Biochemist: The site on this YdhG-like domain-containing protein from Bacillota mixes oily phenylalanines with charged side chains and exposed loop backbone. How does a nanobody cover the first while satisfying the rest?

The target is: MTNFENPDIEKLFLNYEDPYRTSLLAIRELIFKTARQVTGVGKLTESLKWGQPTYSTLETKSGTPIRIDRFEEKYVAIFFNCQTVLIEQFRELFPERLMFSKNRAIVLDPLQELPVRELEFCLSAALIYHKNKGFFKNK

The starting nanobody is: QLQLVESGGGLVQAGGSLRLSCTASGSTQFMGWFRQGPGKEREFVAVIYVINGNTWYVDSVKGRFTISRDNAKNTLYLQMNSLKSEDTAVYYCAAVSSDVNDVGSYWGKGTRVTVSS

Structural biologist: The structures and outcomes here are all computed predictions, with no experiment behind them. Numbering runs sequentially along each chain, without an antibody scheme. Each mutant is compared with the parent, the best design so far.

Biochemist: The binder's Val96 rests against target Phe135. Is Val96Ile favourable or unfavourable for binding?

Structural biologist: Favourable, by prediction, so this becomes the parent. Isoleucine keeps Phe135 and also reaches the target's Ile128, Asn132 and Phe136. Its extra carbon probably fills spare room where helix meets loop.

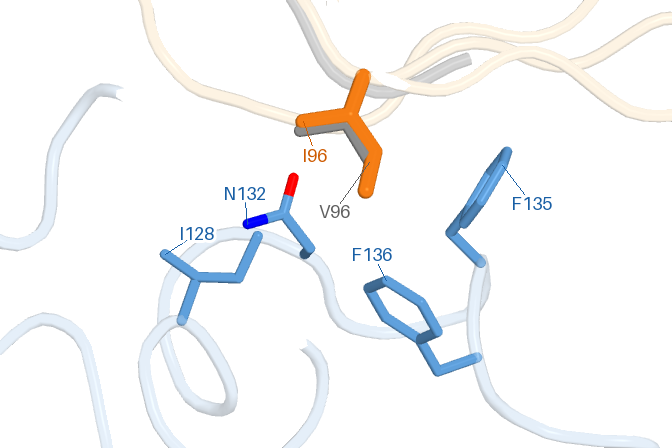
Val96Ile, with the old side chain gray, the new one orange, and target Ile128, Asn132, Phe135 and Phe136 blue. The close-ups each come from a single predicted structure, whose polar contacts are dashed; some don't hold up in repeat predictions, and the text doesn't count them.

Biochemist: Binder Asn52 hydrogen-bonds to target Glu120, and binder Ser98 grazes target Thr39. What happens to affinity with Asn52Pro + Ser98Asn?

Structural biologist: Predicted affinity falls sharply, and no reliable binding arrangement emerges. Proline cannot donate that hydrogen bond and may distort the loop, but either change could be responsible.

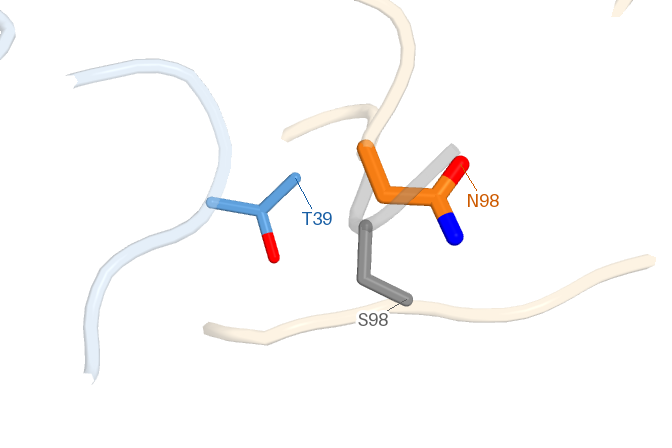
Ser98Asn near target Thr39, with the mutant overlaid on the parent's pose.

Biochemist: Binder Gln29 touches target Thr39 and bonds to its backbone, while neighbouring Phe30 lies against target Val38, Ser124, Phe135 and Phe136. Is binding better after Gln29Ser + Phe30Val?

Structural biologist: No, it's predicted to be much worse, and the binder cannot be placed with confidence. Both side chains shorten, so either may fall short of its partners.

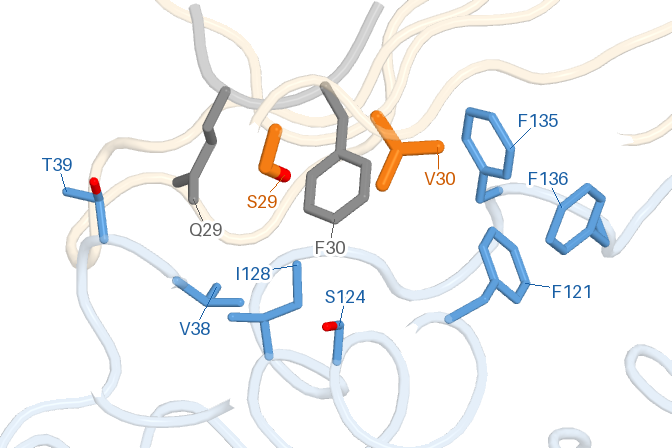
Gln29Ser + Phe30Val among target Val38, Thr39, Ser124, Phe135 and Phe136.

Biochemist: Binder Ile96 sits among target Ile128, Asn132, Phe135 and Phe136. Would you expect Ile96Gly to bind less well than the parent?

Structural biologist: Yes, far weaker binding is expected, with no dependable pose. Glycine probably leaves a hollow and loosens the backbone. The order of isoleucine, then valine, then glycine suggests that nonpolar filling matters here.

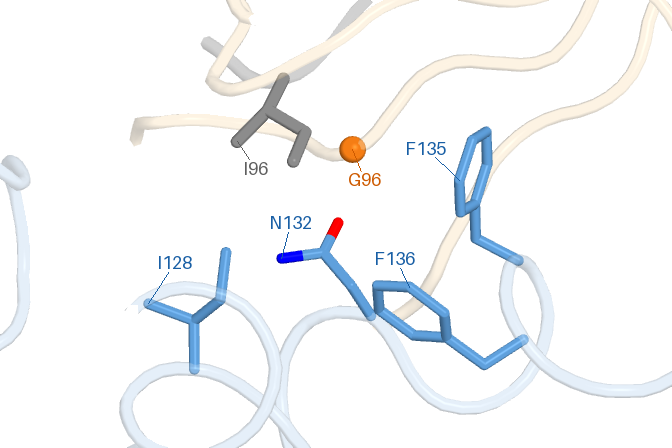
Ile96Gly beside target Ile128, Asn132, Phe135 and Phe136.

Biochemist: Binder Asn54 hydrogen-bonds to target Arg117 and Glu120, and binder Gly104 just brushes target Lys131 and Asn132. Is Asn54Trp + Gly104Thr favourable?

Structural biologist: It is favourable in the predictions, and both changes enter the parent. Tryptophan gives up those bonds to lie against target Val116, Arg117 and Glu120, and binder Asn52 loses its Glu120 bond too. Threonine gains a bond to the backbone of Lys131. The added surface, the new bond or both could explain the gain.

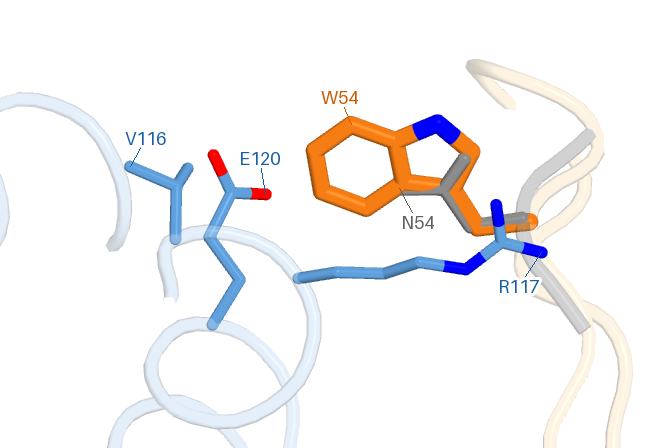
Asn54Trp beside target Val116, Arg117 and Glu120.

Biochemist: Binder Tyr49 and Thr104 bond to the target backbone at Gln37 and Lys131, respectively. What does Tyr49Phe + Thr104Gln do to affinity?

Structural biologist: Computed affinity holds about steady, so the parent stays. Both bonds go: phenylalanine leans on Gln37, and glutamine hardly reaches Lys131. Elsewhere, binder Asn52 regains target Glu120 and binder Trp107 meets target Gly134, so gains and losses may cancel.

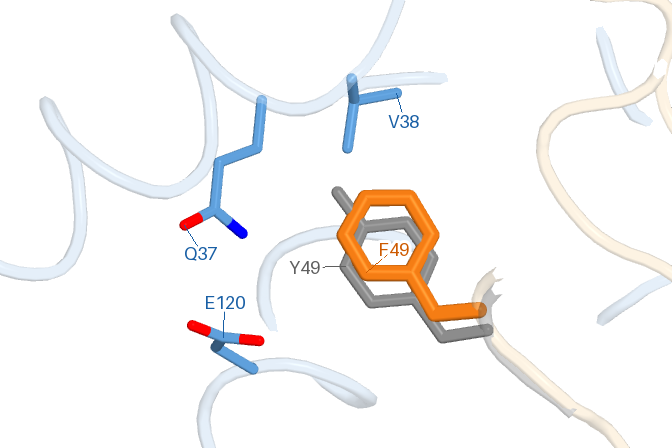
Tyr49Phe near target Gln37, Val38 and Glu120.

Biochemist: Binder Gln29 still holds the backbone of target Thr39. Is binding better after Gln29Tyr, or not?

Structural biologist: Modelled binding is far worse, with no trustworthy placement. This single change shows that the position matters in itself. A rigid ring probably cannot reproduce the way a slim, flexible amide approaches that backbone.

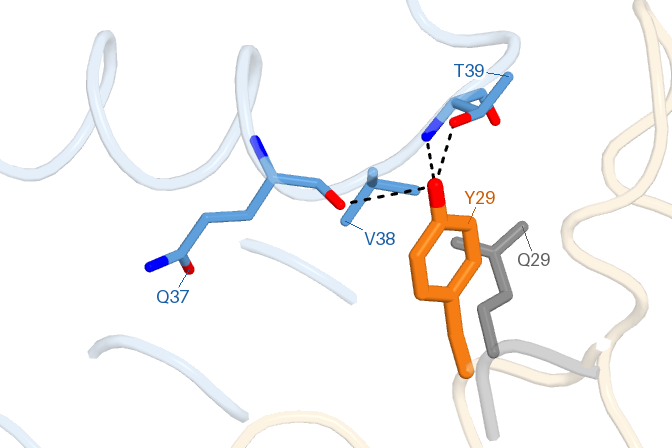
Gln29Tyr beside target Gln37, Val38 and Thr39.

Biochemist: Binder Trp56 lies against target Phe94 and Phe121 and bonds to the backbone of Arg117. Is weaker binding predicted for Trp56Met?

Structural biologist: Yes, much weaker binding is predicted. Methionine keeps only Phe94, and binder Phe44 also loses target Phe121. Greasiness alone seems insufficient, since tryptophan supplies both a broad face and a ring NH that donates a hydrogen bond.

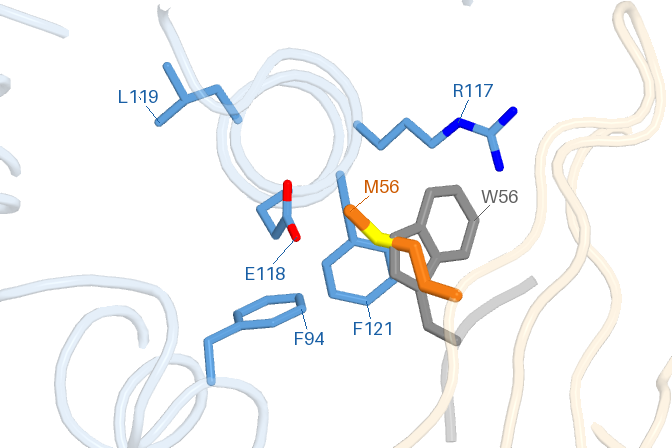
Trp56Met among target Phe94, Arg117 and Phe121.

Biochemist: Binder Val103 touches Thr39 and Gly40 in a target loop. How would you class Val103Leu?

Structural biologist: Strongly unfavourable, by prediction. Leucine touches the same residues, but binder Thr104 loses its bond to target Lys131. The longer side chain may nudge its own loop, though the contacts don't fully explain so large a drop.

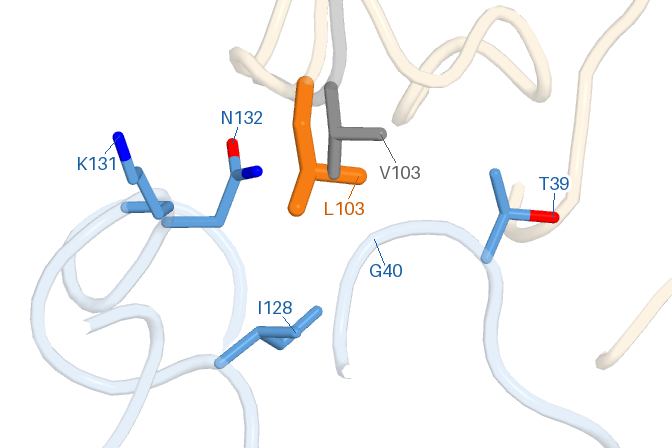
Val103Leu near target Thr39, Gly40 and Lys131.

Biochemist: With binder Gln29 on target Thr39, and binder Trp54 on target Val116, Arg117 and Glu120, where does Gln29Tyr + Trp54Asn take affinity?

Structural biologist: Steeply down in the predictions, leaving the pose uncertain. Gln29Tyr does similar damage alone and is the likely cause, so this says little about position 54.

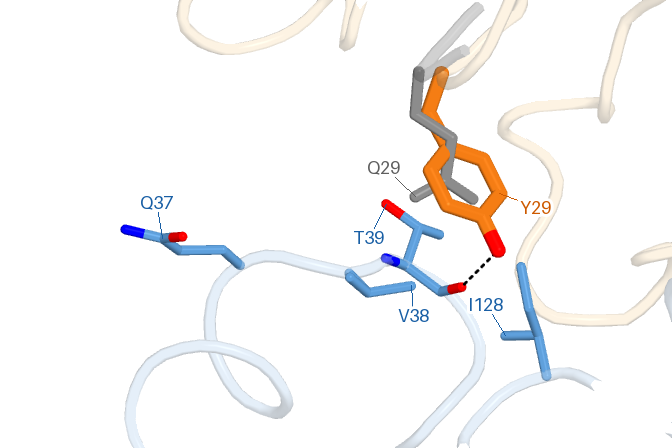
Gln29Tyr near target Gln37, Val38, Thr39 and Ile128.

Biochemist: Binder Trp54 has those same partners, and binder Tyr49 bonds to the backbone of target Gln37. Is binding better after Tyr49Phe + Trp54Asn?

Structural biologist: Better, yes, as modelled, and this is the new parent. Phe49 settles against target Gln37, Val38 and Glu120. The restored Asn54 bonds to target Arg117 and Glu120, and binder Asn52 recovers Glu120. Small amides plausibly suit this charged helical patch, but neither change is isolated, and Tyr49Phe also appears in a neutral pair.

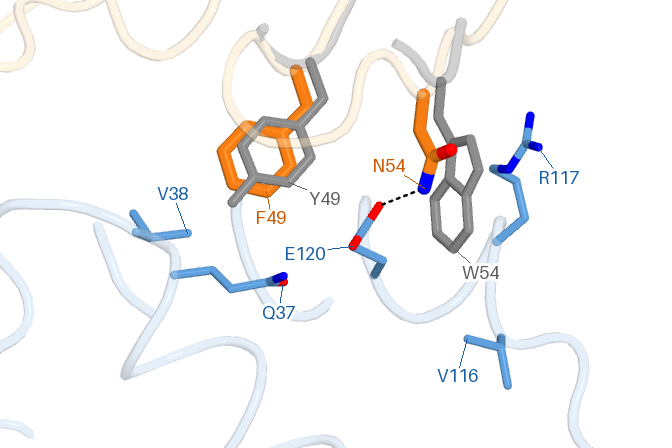
Tyr49Phe + Trp54Asn among target Gln37, Val38, Val116, Arg117 and Glu120.

Biochemist: Binder Trp56 now touches target Phe94, Glu120 and Phe121, keeping its Arg117 bond, and binder Ala94 meets target Phe135. Would you expect Trp56Leu + Ala94Ser to bind less well?

Structural biologist: Yes, the predicted result is far weaker binding. Leucine contacts target Phe94, Arg117, Glu118 and Phe121 without the hydrogen bond, and binder Phe49 leaves target Gln37 and Val38. Serine stays against Phe135. The missing bond echoes Trp56Met, although burying a hydroxyl may cost something too.

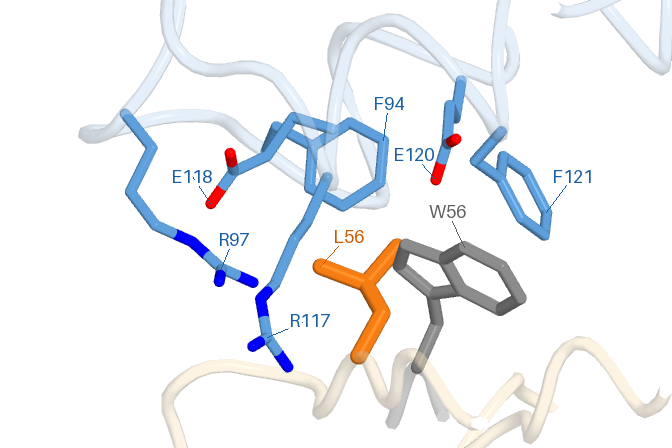
Trp56Leu among target Phe94, Arg117, Glu118, Glu120 and Phe121.

Biochemist: Binder Ala94 touches target Phe135, and binder Val103 now meets target Thr39 and Lys131. Is Ala94Val + Val103Trp favourable or unfavourable?

Structural biologist: Very unfavourable, as computed. Val94 keeps Phe135, while tryptophan reaches target Gly40, Ser62, Ile128 and Lys131 and bonds through its backbone to Asn132. However, binder Phe30, Ile96 and Trp107 lose target Ser124, Phe136 and Phe135, respectively. The added bulk may pry apart the existing fit.

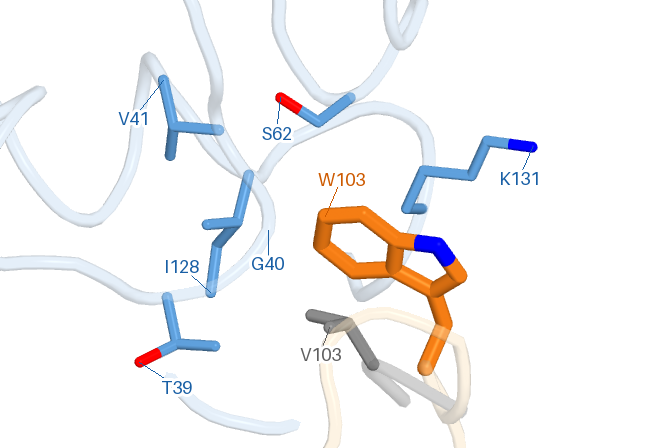
Val103Trp near target Thr39, Gly40, Ser62, Ile128 and Lys131.

Biochemist: Binder Phe30 spans target Val38, Ser124, Phe135 and Phe136, sharing Phe135 with binder Ala94. What happens to affinity with Phe30Ile + Ala94Val?

Structural biologist: Predicted affinity drops a long way, and no convincing complex forms. Isoleucine may be a poor substitute for the flat ring, or valine may crowd Phe135. The pair doesn't distinguish these explanations.

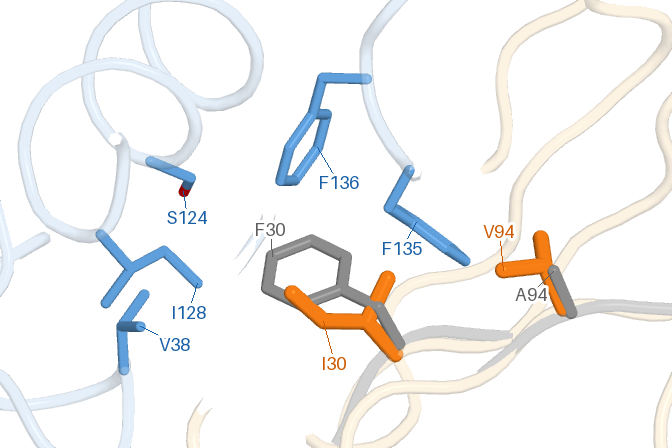
Phe30Ile + Ala94Val overlaid on the parent's pose, with target Val38, Ser124, Phe135 and Phe136.

Biochemist: Binder Ala94 sits on target Phe135, while binder Ser98 only skims target Thr39. Does Ala94Pro + Ser98Phe bind better?

Structural biologist: No, it's predicted to bind much worse, and in a different orientation. Proline makes no consistent contact, and phenylalanine lands among target Leu86, Gln89, Phe90, Phe121, Ala125 and Tyr129. Those contacts belong to another pose, so they don't simply add to the parent's. Proline may also disturb the nanobody's framework strand.

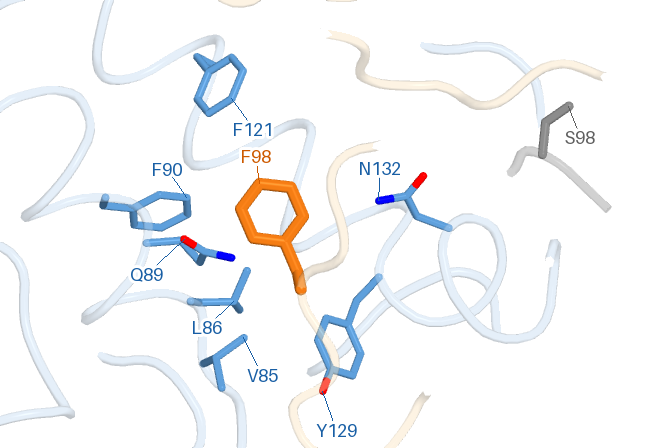
Ser98Phe near target Leu86, Gln89, Phe90, Phe121 and Tyr129, with the parent overlaid on the mutant's pose.

Biochemist: Binder Ile96 nestles among target Ile128, Asn132, Phe135 and Phe136, and binder Thr104 bonds to the backbone of target Lys131. Is weaker binding expected from Ile96Asn + Thr104Tyr?

Structural biologist: Yes, far weaker binding is predicted. Asparagine makes only glancing contacts, while tyrosine lies against target Lys131 and Lys133 without the bond. A polar amide in an oily recess is a plausible cause, though either change may contribute.

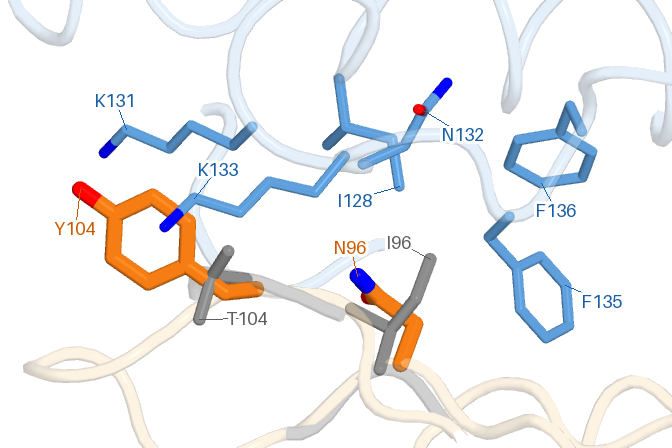
Ile96Asn + Thr104Tyr among target Ile128, Lys131, Asn132, Lys133, Phe135 and Phe136.

Biochemist: Which design comes out best overall?

Structural biologist: The one carrying Tyr49Phe + Val96Ile + Gly104Thr, with asparagine back at position 54. It is predicted to bind far better than the start, and its interface is modelled with confidence.

Its sequence is: QLQLVESGGGLVQAGGSLRLSCTASGSTQFMGWFRQGPGKEREFVAVIFVINGNTWYVDSVKGRFTISRDNAKNTLYLQMNSLKSEDTAVYYCAAISSDVNDVTSYWGKGTRVTVSS

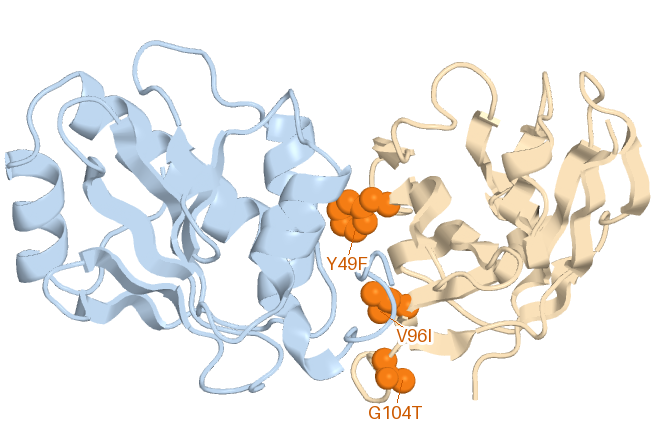
The whole final complex, with the target pale blue, the binder pale orange, and the side chains from Tyr49Phe + Val96Ile + Gly104Thr as orange spheres.

Biochemist: So what does this target want from a binder?

Structural biologist: The predictions favour a close nonpolar fit around target Phe135 and Phe136, with isoleucine at binder position 96. The binder's aromatic Phe30 and small Ala94 also look worth keeping, though their evidence comes from paired changes. Binder Trp56 suits target Phe94 and Phe121, offering a broad ring that also bonds to the backbone of Arg117.

Around that core, they favour well-placed polar groups: binder Gln29 and Thr104 for the target backbone at Thr39 and Lys131, and binder Asn52 and Asn54 for the charged patch around target Glu120, with binder Phe49 alongside. Positions 49, 54 and 104 tolerate some alternatives in combination.

They argue against glycine at binder position 96, tyrosine at 29, aliphatic replacements for Trp56 and enlarging Val103, and less certainly against a polar residue at 96 or proline at 52 or 94. New contacts seem to help only when the core fit survives.